Client: An arginine juts from a helix in the site on my target, a DUF5615 family PIN-like protein from Chloroflexota.

Target: MKIRYLLDENLSPRVKLTILRHYPELDVLRVGDEDAPALGTLDPDMLDWLDVYQRVLVTDNRKSIPGHIADHFAAGKHHWGIFLVRKRTSLLLLAEALYVYWSTTEATQWRDVTEWLPV

Starting antibody Fv: VH: EVKLEESGGGLVQPGGSMKLSCATSGFTFSKYVIDWVRQSPEKGLEWVAEILTKSSESATYYAESVKGRFTISRDDSKRRVYLQMNTLRAEDTGIYYCTGRKVGGPYVRYWGQGTLVTVSA VL: DVVMTQTPLSLPVSLGNQASISCRSSQSLLFSYSTTLLHWYLQKPGQSPKLLIYKVSNRASGVPDRFSGSGSGTDFTLKISRVEAEDLGVYFCSQDTFLPETFGSGTKLEIK

The predicted pose of the binder on its target:
């Protein structure tokens, strides 16, 4: 099962376009897209959405998300992975990292895992 | 049939202002990124500005040569894109095209017929 | 910005002959695992540019198979195997691998 991504609203809006131009095989939504959570969706609702629709969240550091993840797990719920983006990561380097994880790993490997992208 | 149609060009003095419009039809406007590209004999084809989809917050980007002077905007309800050009210079003279590029799927790029902007004293 | 240099600037050719147009980028357009975003456009007289070849070698919809693109890194070529009168116009290459998008200066195909 291939990884599918959800890009958080705090990432540059140009990230999705960069990914799809360079790596069109990736399945990518952005928060605010028609089939994605609305802009401003709170962490608990975001985690519920990610569990149901089986997407890896790509985000910079969300201060409150570790506590909301703990509550989510305590309620017997899951997610499909959260990838953290370091500050000042270039658009191309971020797109490349997402491609590498997509090409070399399976979506199931990231179940309930939070991981820093290597860039 | 896909159609992009630019309007609003004409003759303008240096330092003046002009607003270009691009009317679109025949494609799902909400899934397209729109660019303005201009053409002159001296510089050929030159990218000017880009506006992303509404779902990408209609984010805008500009060539360094036009930053602070030009503003791109879109109206999804009317399927139109605009280019407000202020503080015009002689080097802004050219044919201005709006182009549409789809976000995702097969690569396509549609071009309008262009509108001529002449900046001359 | 990436500079795209085209040669020749003018290419007179007899109908039925092959034409070859070169496009060179000021830096390599190779980037890890990515398809090179090098495209070709044709601007026929009195018309706007139209997409001809995308991502180095892929023909756009409706483009005849006499058009082919090739290349990698910094050197790219557009070939027309048998030039027809409808091929007259100016050919542009462009790159979108690195922002901002940039275009070549154009090659005018002239029919002898």
């Amino acid at each position: 099962m291939k990884i599918r991504y959800l890009l958080d609203e705090n990432l540059s809006p140009r990230v999705k376009l960069t990914i799809l131009r360079h790596y069109p095989e990736l399945d990518v939504l952005r928060v605010g897209d028609e089939d994605a959570p609305a802009l401003g969706t709170l962490d608990p609702d975001m985690l519920d959405w990610l569990d149901v629709y089986q997407r890896v969240l790509v985000t910079d550091n969300r201060k409150s998300i570790p506590g909301h993840i703990a509550d989510h797990f305590a309620a017997g719920k899951h997610h499909w992975g959260i990838f953290l983006v370091r500050k000042r990561t270039s658009l191309l380097l971020l797109a490349e990292a997402l491609y590498v994880y997509w090409s070399t790993t399976e979506a199931t490997q990231w179940r309930d895992v939070t991981e820093w992208l290597p860039v | 049939e896909v159609k992009l149609e630019e309007s609003g060009g004409g003759l303008v003095q240096p330092g003046g202002s002009m607003k270009l419009s691009c009317a679109t039809s025949g494609f799902t406007f909400s899934k397209y990124v729109i660019d303005w590209v201009r053409q002159s004999p001296e510089k050929g084809l030159e990218w000017v500005a880009e506006i992303l989809t509404k779902s990408s917050e209609s984010a805008t980007y500009y060539a360094e040569s036009v930053k602070g002077r030009f503003t791109i905007s879109r109206d999804d309800s009317k399927r139109r894109v605009y280019l407000q050009m202020n503080t015009l210079r002689a080097e802004d003279t050219g044919i201005y095209y709006c182009t549409g590029r789809k976000v995702g799927g097969p690569y396509v790029r549609y071009w309008g017929q262009g509108t001529l902007v002449t900046v001359s004293a | 910005d990436v500079v795209m240099t085209q040669t020749p600037l003018s290419l007179p050719v007899s109908l039925g002959n092959q034409a070859s147009i070169s496009c060179r980028s000021s830096q390599s357009l190779l980037f890890s695992y990515s398809t090179t975003l090098l495209h070709w456009y044709l601007q026929k007289p009195g018309q706007s540019p139209k997409l001809l070849i995308y991502k180095v070698s892929n023909r756009a919809s409706g483009v005849p198979d006499r058009f082919s693109g090739s290349g990698s890194g910094t050197d790219f070529t557009l070939k027309i195997s048998r030039v027809e009168a409808e091929d007259l116009g100016v050919y542009f290459c462009s790159q979108d691998t690195f922002l901002p998008e940039t275009f070549g200066s154009g090659t005018k195909l002239e029919i002898k």

Consultant: That is R21. Residues marked heavy or light are the antibody's, numbered sequentially along each chain; the rest are the target's. Every structure and outcome here is a computed view of the interface, with no laboratory measurement behind it.

Client: Heavy L52 rests against P13 and R14. Assume L to D at that position. Is binding predicted to drop?

Consultant: Yes, sharply. The mutant has no reliable docking, probably because a short, charged side chain cannot replace leucine's nonpolar packing.

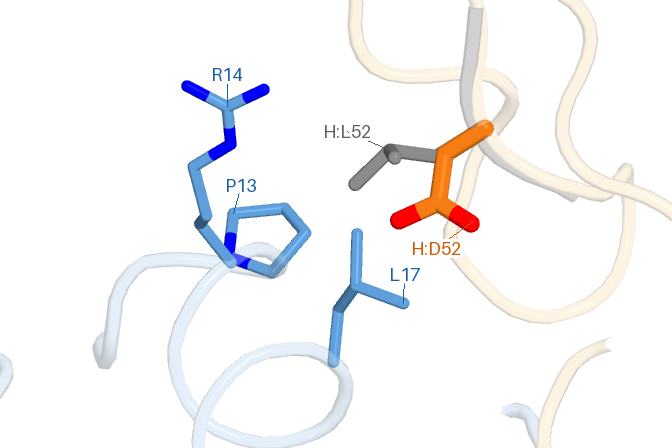
Heavy L to D at position 52 near P13, R14 and L17, with the old side chain gray, the new orange and target residues blue. The close-ups each come from a single predicted structure, whose polar contacts are dashed; a bond that most other predictions lack is treated as absent in the text.

Client: Suppose we swap in S to T at heavy position 56, F to G at light 31 and Y to F at light 33. The serine grazes P13 and R30, the phenylalanine meets L92 and E96, and the tyrosine covers Y99 and V100. An upgrade?

Consultant: No, a large predicted downgrade, with no dependable placement. Losing the light F31 ring is a plausible cause, but the mutations aren't separated.

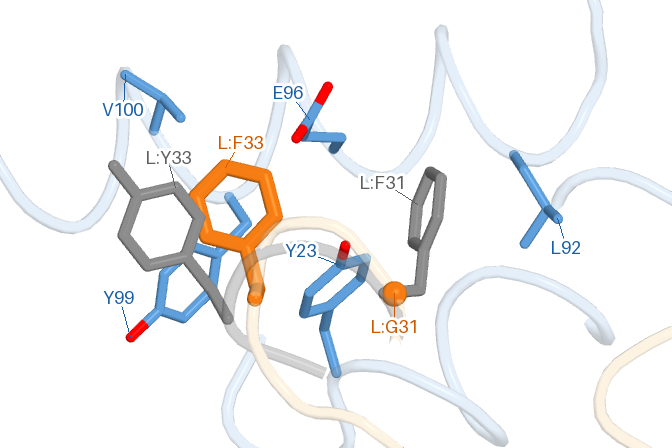
Light Y to F at 33 and F to G at 31, overlaid on the earlier pose, with Y23, L92, E96, Y99 and V100.

Client: Predict the outcome of Y to L at light position 33, which contacts Y99 and V100, plus T to D at light 35, which brushes H22.

Consultant: Complex formation is predicted to be strongly disfavored. No clear arrangement emerges, so contacts can't tell us why.

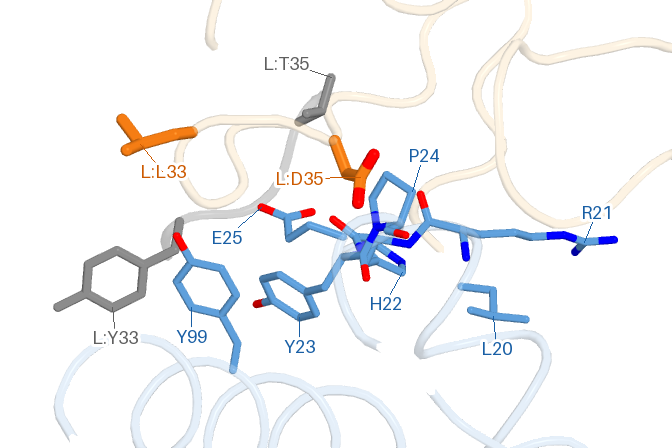
Light Y to L at 33 and T to D at 35, overlaid on the earlier pose, near H22, Y23 and Y99.

Client: Rate F to L at light position 31 with F to H at light 98. Both rings touch L92, and the first also meets E96.

Consultant: Harmful, the prediction says. The docking becomes uncertain; perhaps L92 needs broad, nonpolar partners.

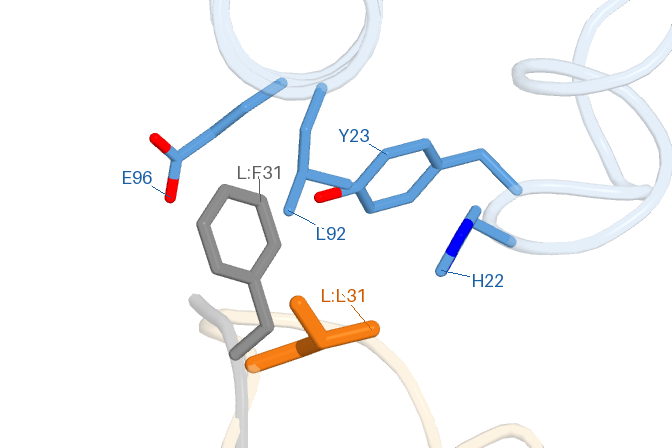
Light F to L at position 31, with H22, Y23, L92 and E96.

Client: Assume S to D at heavy position 56, where serine just reaches P13 and R30. Is binding predicted to drop?

Consultant: No, it's predicted to rise, making this the best design so far. The aspartate forms a salt bridge with K16, which apparently outweighs having D33's negative charge nearby.

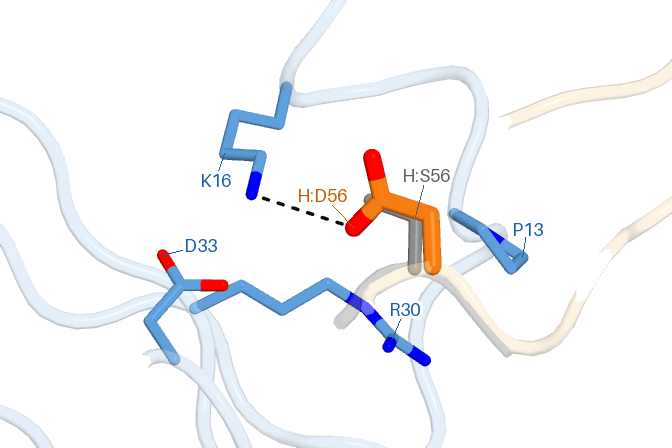
Heavy S to D at position 56, with P13, K16, R30 and D33.

Client: Suppose we add S to D at light position 34 and K to Q at light 55. The serine lies against H22 and Y23, hydrogen bonding to H22's side chain and backbone; the lysine skims R21 and P24. An upgrade?

Consultant: No, a predicted downgrade. Light D34 loses the bond to H22's backbone, light Q55 makes no lasting contact, and light T97 loses its bond to H22. Weaker hydrogen bonding around that histidine may be responsible.

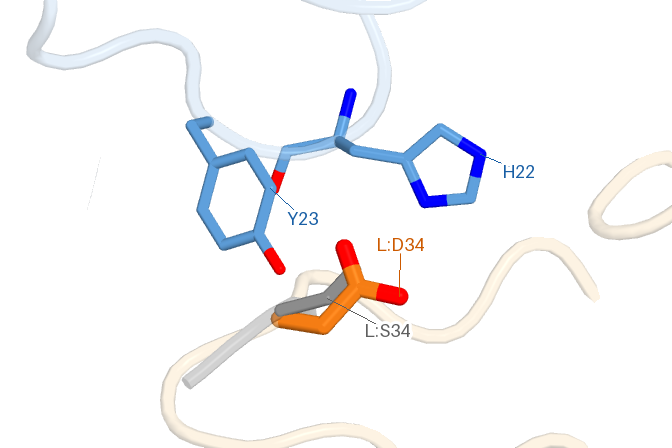
Light S to D at position 34, with H22 and Y23.

Client: Predict the outcome of E to Y at heavy position 57, R to E at heavy 101 and T to Q at light 97. The old glutamate pairs with R30, the arginine sits near R21, and the threonine touches H22, bonding through its own backbone.

Consultant: Complex formation is predicted to be favored, and all three join the best design so far. Heavy Y57 lies against E9, P13, R30 and L39 and hydrogen bonds to R30. Heavy E101 turns repulsion from R21 into a salt bridge, while light Q97 keeps only the packing on H22. Nearby, heavy S55 bonds to K16 and D33, and heavy D56's bridge to K16 becomes simple contact. Better charge matching and broader packing may both help, but neither is isolated.

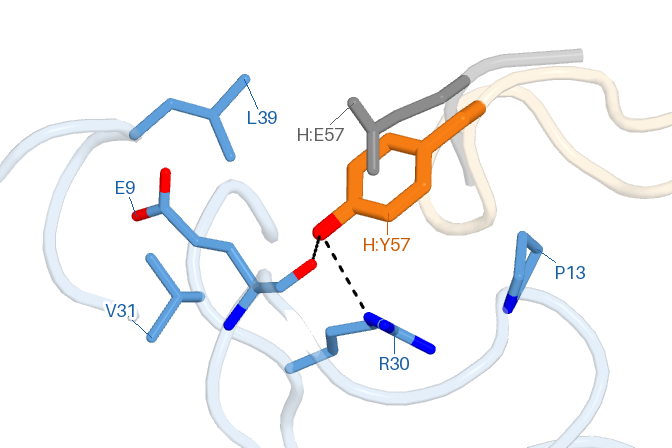
Heavy E to Y at position 57, with E9, P13, R30, V31 and L39.

Client: Rate E to K at heavy position 101, K to R at light 55 and F to L at light 98. Respectively, those residues now bridge to R21, bond to the R21 and H22 backbones, and graze L92.

Consultant: Expected to be harmful. Heavy K101 puts positive charge near R14 and R21, the likeliest problem. Light R55 keeps only the R21 bond, and light L98 still hardly reaches L92.

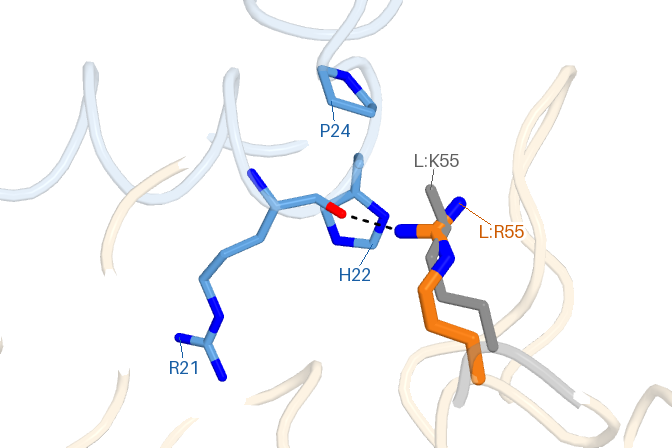
Light K to R at position 55, with R21, H22 and P24.

Client: Light L99 only brushes R14. Assume L to D there. Is binding predicted to drop?

Consultant: Yes, it is. A salt bridge to R14 appears, but heavy S55 and heavy D56 lose contacts with K16, and light T35 loses a bond to H22. The new pair may cost more elsewhere than it gains.

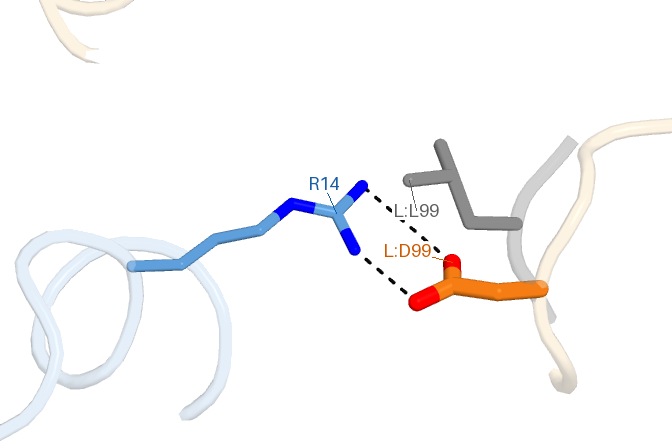
Light L to D at position 99, with R14.

Client: Suppose we swap in D to E at heavy position 56 and F to S at light 31. The aspartate currently touches K16 and pairs with R30; the ring sits against H22, Y23 and L92. An upgrade?

Consultant: No, a large predicted downgrade. Heavy E56 instead meets P13 and bonds to L17's backbone, while light S31 merely skims E96. Losing the bridge, the ring's packing or both could explain it.

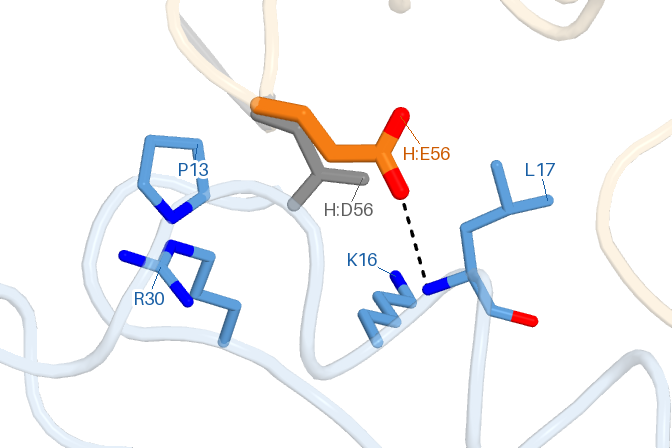
Heavy D to E at position 56, with P13, K16, L17 and R30.

Client: Predict the outcome of L to F at heavy position 52, A to D at heavy 59 and D to T at light 96. The leucine touches P13 and R14, the alanine P13, and the aspartate holds R21 by packing, a salt bridge and a backbone hydrogen bond.

Consultant: Complex formation is predicted to be heavily disfavored. Heavy F52 also reaches L17, which heavy V33 loses; heavy D59 sets a charge against nonpolar P13; light T96 gives up the bridge. Crowding and a poorly placed charge are plausible causes.

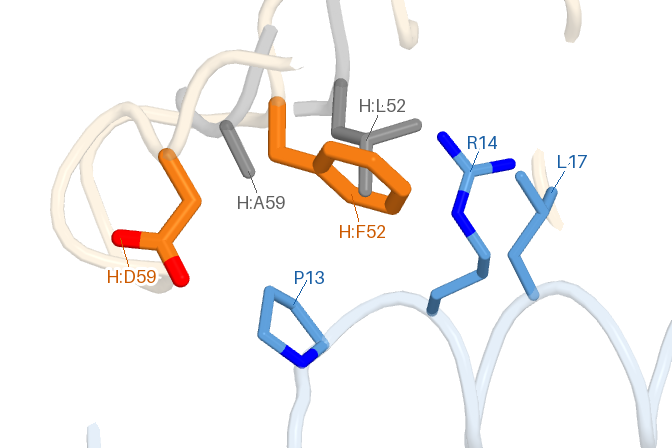
Heavy L to F at 52 and A to D at 59, with P13, R14 and L17.

Client: Rate E to P at heavy position 50, L to G at heavy 52 and F to R at light 31. The glutamate bridges R14 and R21, the leucine meets P13 and R14, and the ring contacts H22, Y23 and L92.

Consultant: Very harmful, as modelled, with no trustworthy placement. Removing charge pairing and two packing side chains together is probably too much.

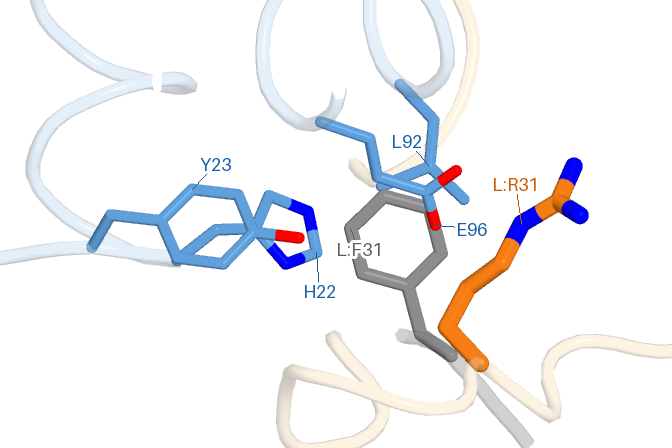
Light F to R at position 31, with H22, Y23, L92 and E96.

Client: Assume V to Y at heavy position 33, which touches L17, and F to D at light 31, against H22, Y23 and L92. Is binding predicted to drop?

Consultant: Yes, steeply. Heavy Y33 still meets L17, but light D31 trades the ring's packing for a like charge beside E96, which looks the costlier change.

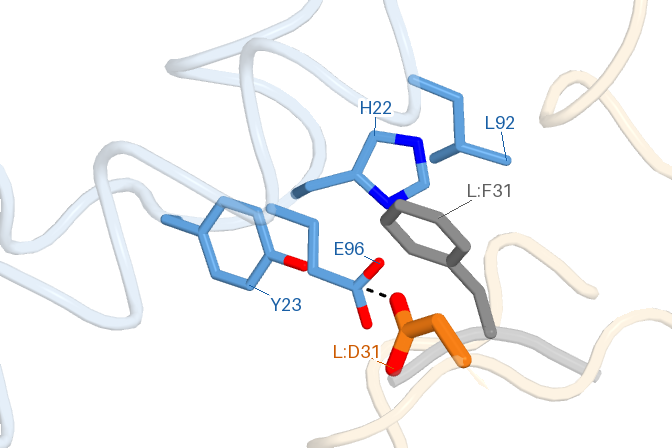
Light F to D at position 31, with H22, Y23, L92 and E96.

Client: Suppose we use S to H at heavy position 55, G to L at heavy 104 and Y to L at light 33. The serine bonds to K16 and D33, the glycine grazes L20, and the tyrosine covers Y23, Y99 and V100. An upgrade?

Consultant: No, a major predicted downgrade. Heavy L104 settles against L20, but heavy H55 loses both bonds, light L33 retains only Y99, and heavy D56 releases R30. Those losses seem to dominate.

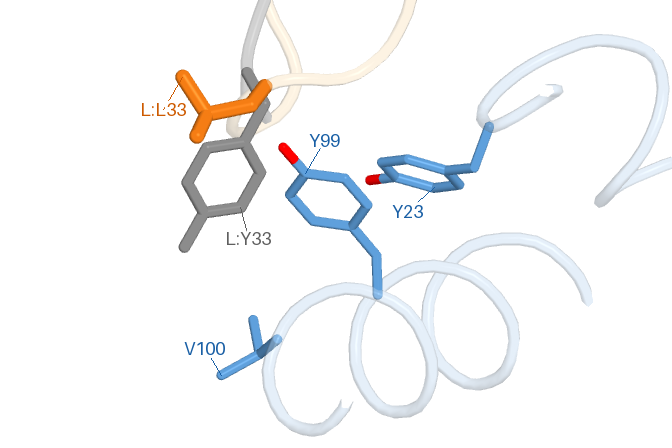
Light Y to L at position 33, with Y23, Y99 and V100.

Client: Predict the outcome of L to E at light position 99, where leucine just reaches R14.

Consultant: Complex formation is predicted to be disfavored. Like aspartate, glutamate bridges to R14 while contacts elsewhere vanish, here light K55's bond to H22 and light D96's backbone bond to R21. Either acid may pull the interface out of register.

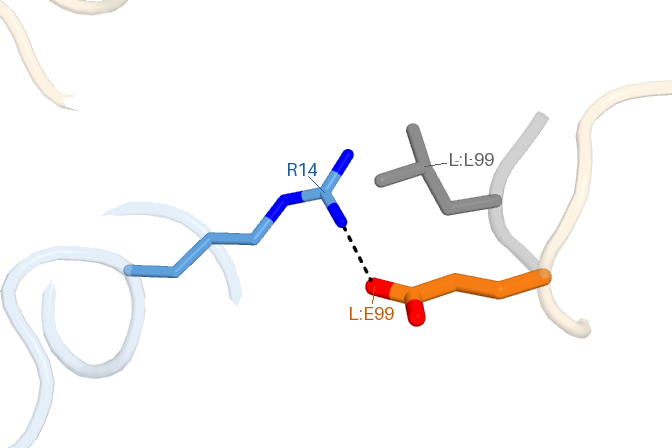
Light L to E at position 99, with R14.

Client: Rate E to D at heavy position 50 with D to S at light 96. The glutamate bridges R14 and R21; the aspartate has a bridge, packing and a backbone bond to R21.

Consultant: Beneficial, the prediction says, so both enter the best design so far. Heavy D50 bridges only R14, and light S96 keeps only the backbone bond. Heavy D56 gains contact with P13, and light Q97 and light F98 with L92. With heavy E101 still pairing with R21, shorter side chains may allow a closer fit, though neither mutation is assessed alone.

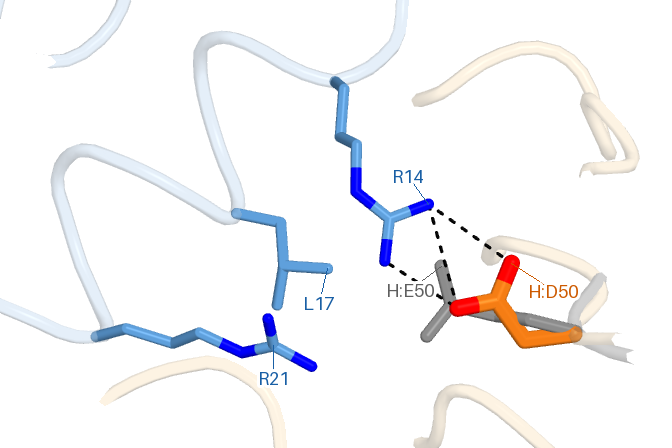
Heavy E to D at position 50, with R14, L17 and R21.

Client: Light F98 now rests on L92. Assume F to I there. Is binding predicted to drop?

Consultant: Yes, greatly. Isoleucine makes no consistent target contact, and light T35 loses its hold on H22. The branched side chain probably lacks the ring's reach.

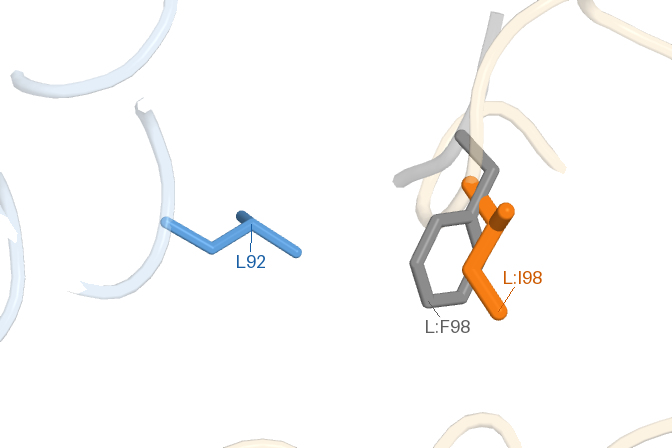
Light F to I at position 98, with L92.

Client: Which design is best overall?

Consultant: The one combining heavy D50, heavy D56, heavy Y57 and heavy E101 with light S96 and light Q97. It is predicted to be far better than the start, with a confidently modelled interface.

Final design: VH: EVKLEESGGGLVQPGGSMKLSCATSGFTFSKYVIDWVRQSPEKGLEWVADILTKSDYSATYYAESVKGRFTISRDDSKRRVYLQMNTLRAEDTGIYYCTGEKVGGPYVRYWGQGTLVTVSA VL: DVVMTQTPLSLPVSLGNQASISCRSSQSLLFSYSTTLLHWYLQKPGQSPKLLIYKVSNRASGVPDRFSGSGSGTDFTLKISRVEAEDLGVYFCSQSQFLPETFGSGTKLEIK

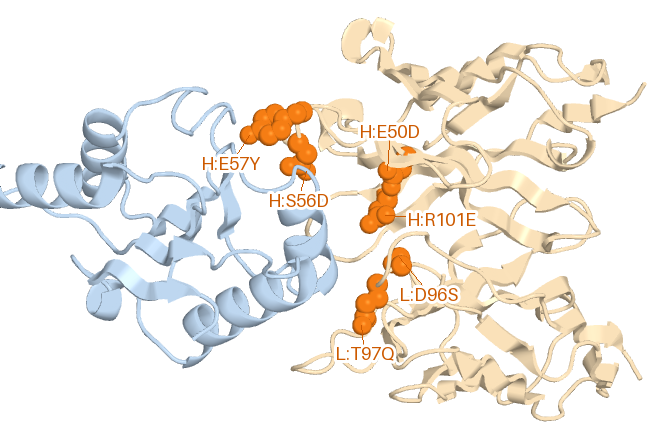
The final complex, with the target pale blue, the binder pale orange and side chains differing from the start as orange spheres.

Client: What does this target want from a binder?

Consultant: The predictions favor well-placed acids opposite its arginines: heavy D50 for R14, heavy E101 for R21 and heavy D56 for R30. Around P13 they favor nonpolar heavy L52, small heavy A59 and aromatic heavy Y57, with heavy S55 bonding to K16 and D33. Rings suit the other end, light F31 and light F98 against L92 and light Y33 against Y99 and V100, while light T35 and light K55 hydrogen bond to H22. Many of these preferences rest on combined mutations.

The predictions argue against aspartate at heavy 52, replacing those light rings and, probably, positive charge at heavy 101. They also discourage chasing every salt bridge: both acids at light 99 gain one with R14 and still fare worse.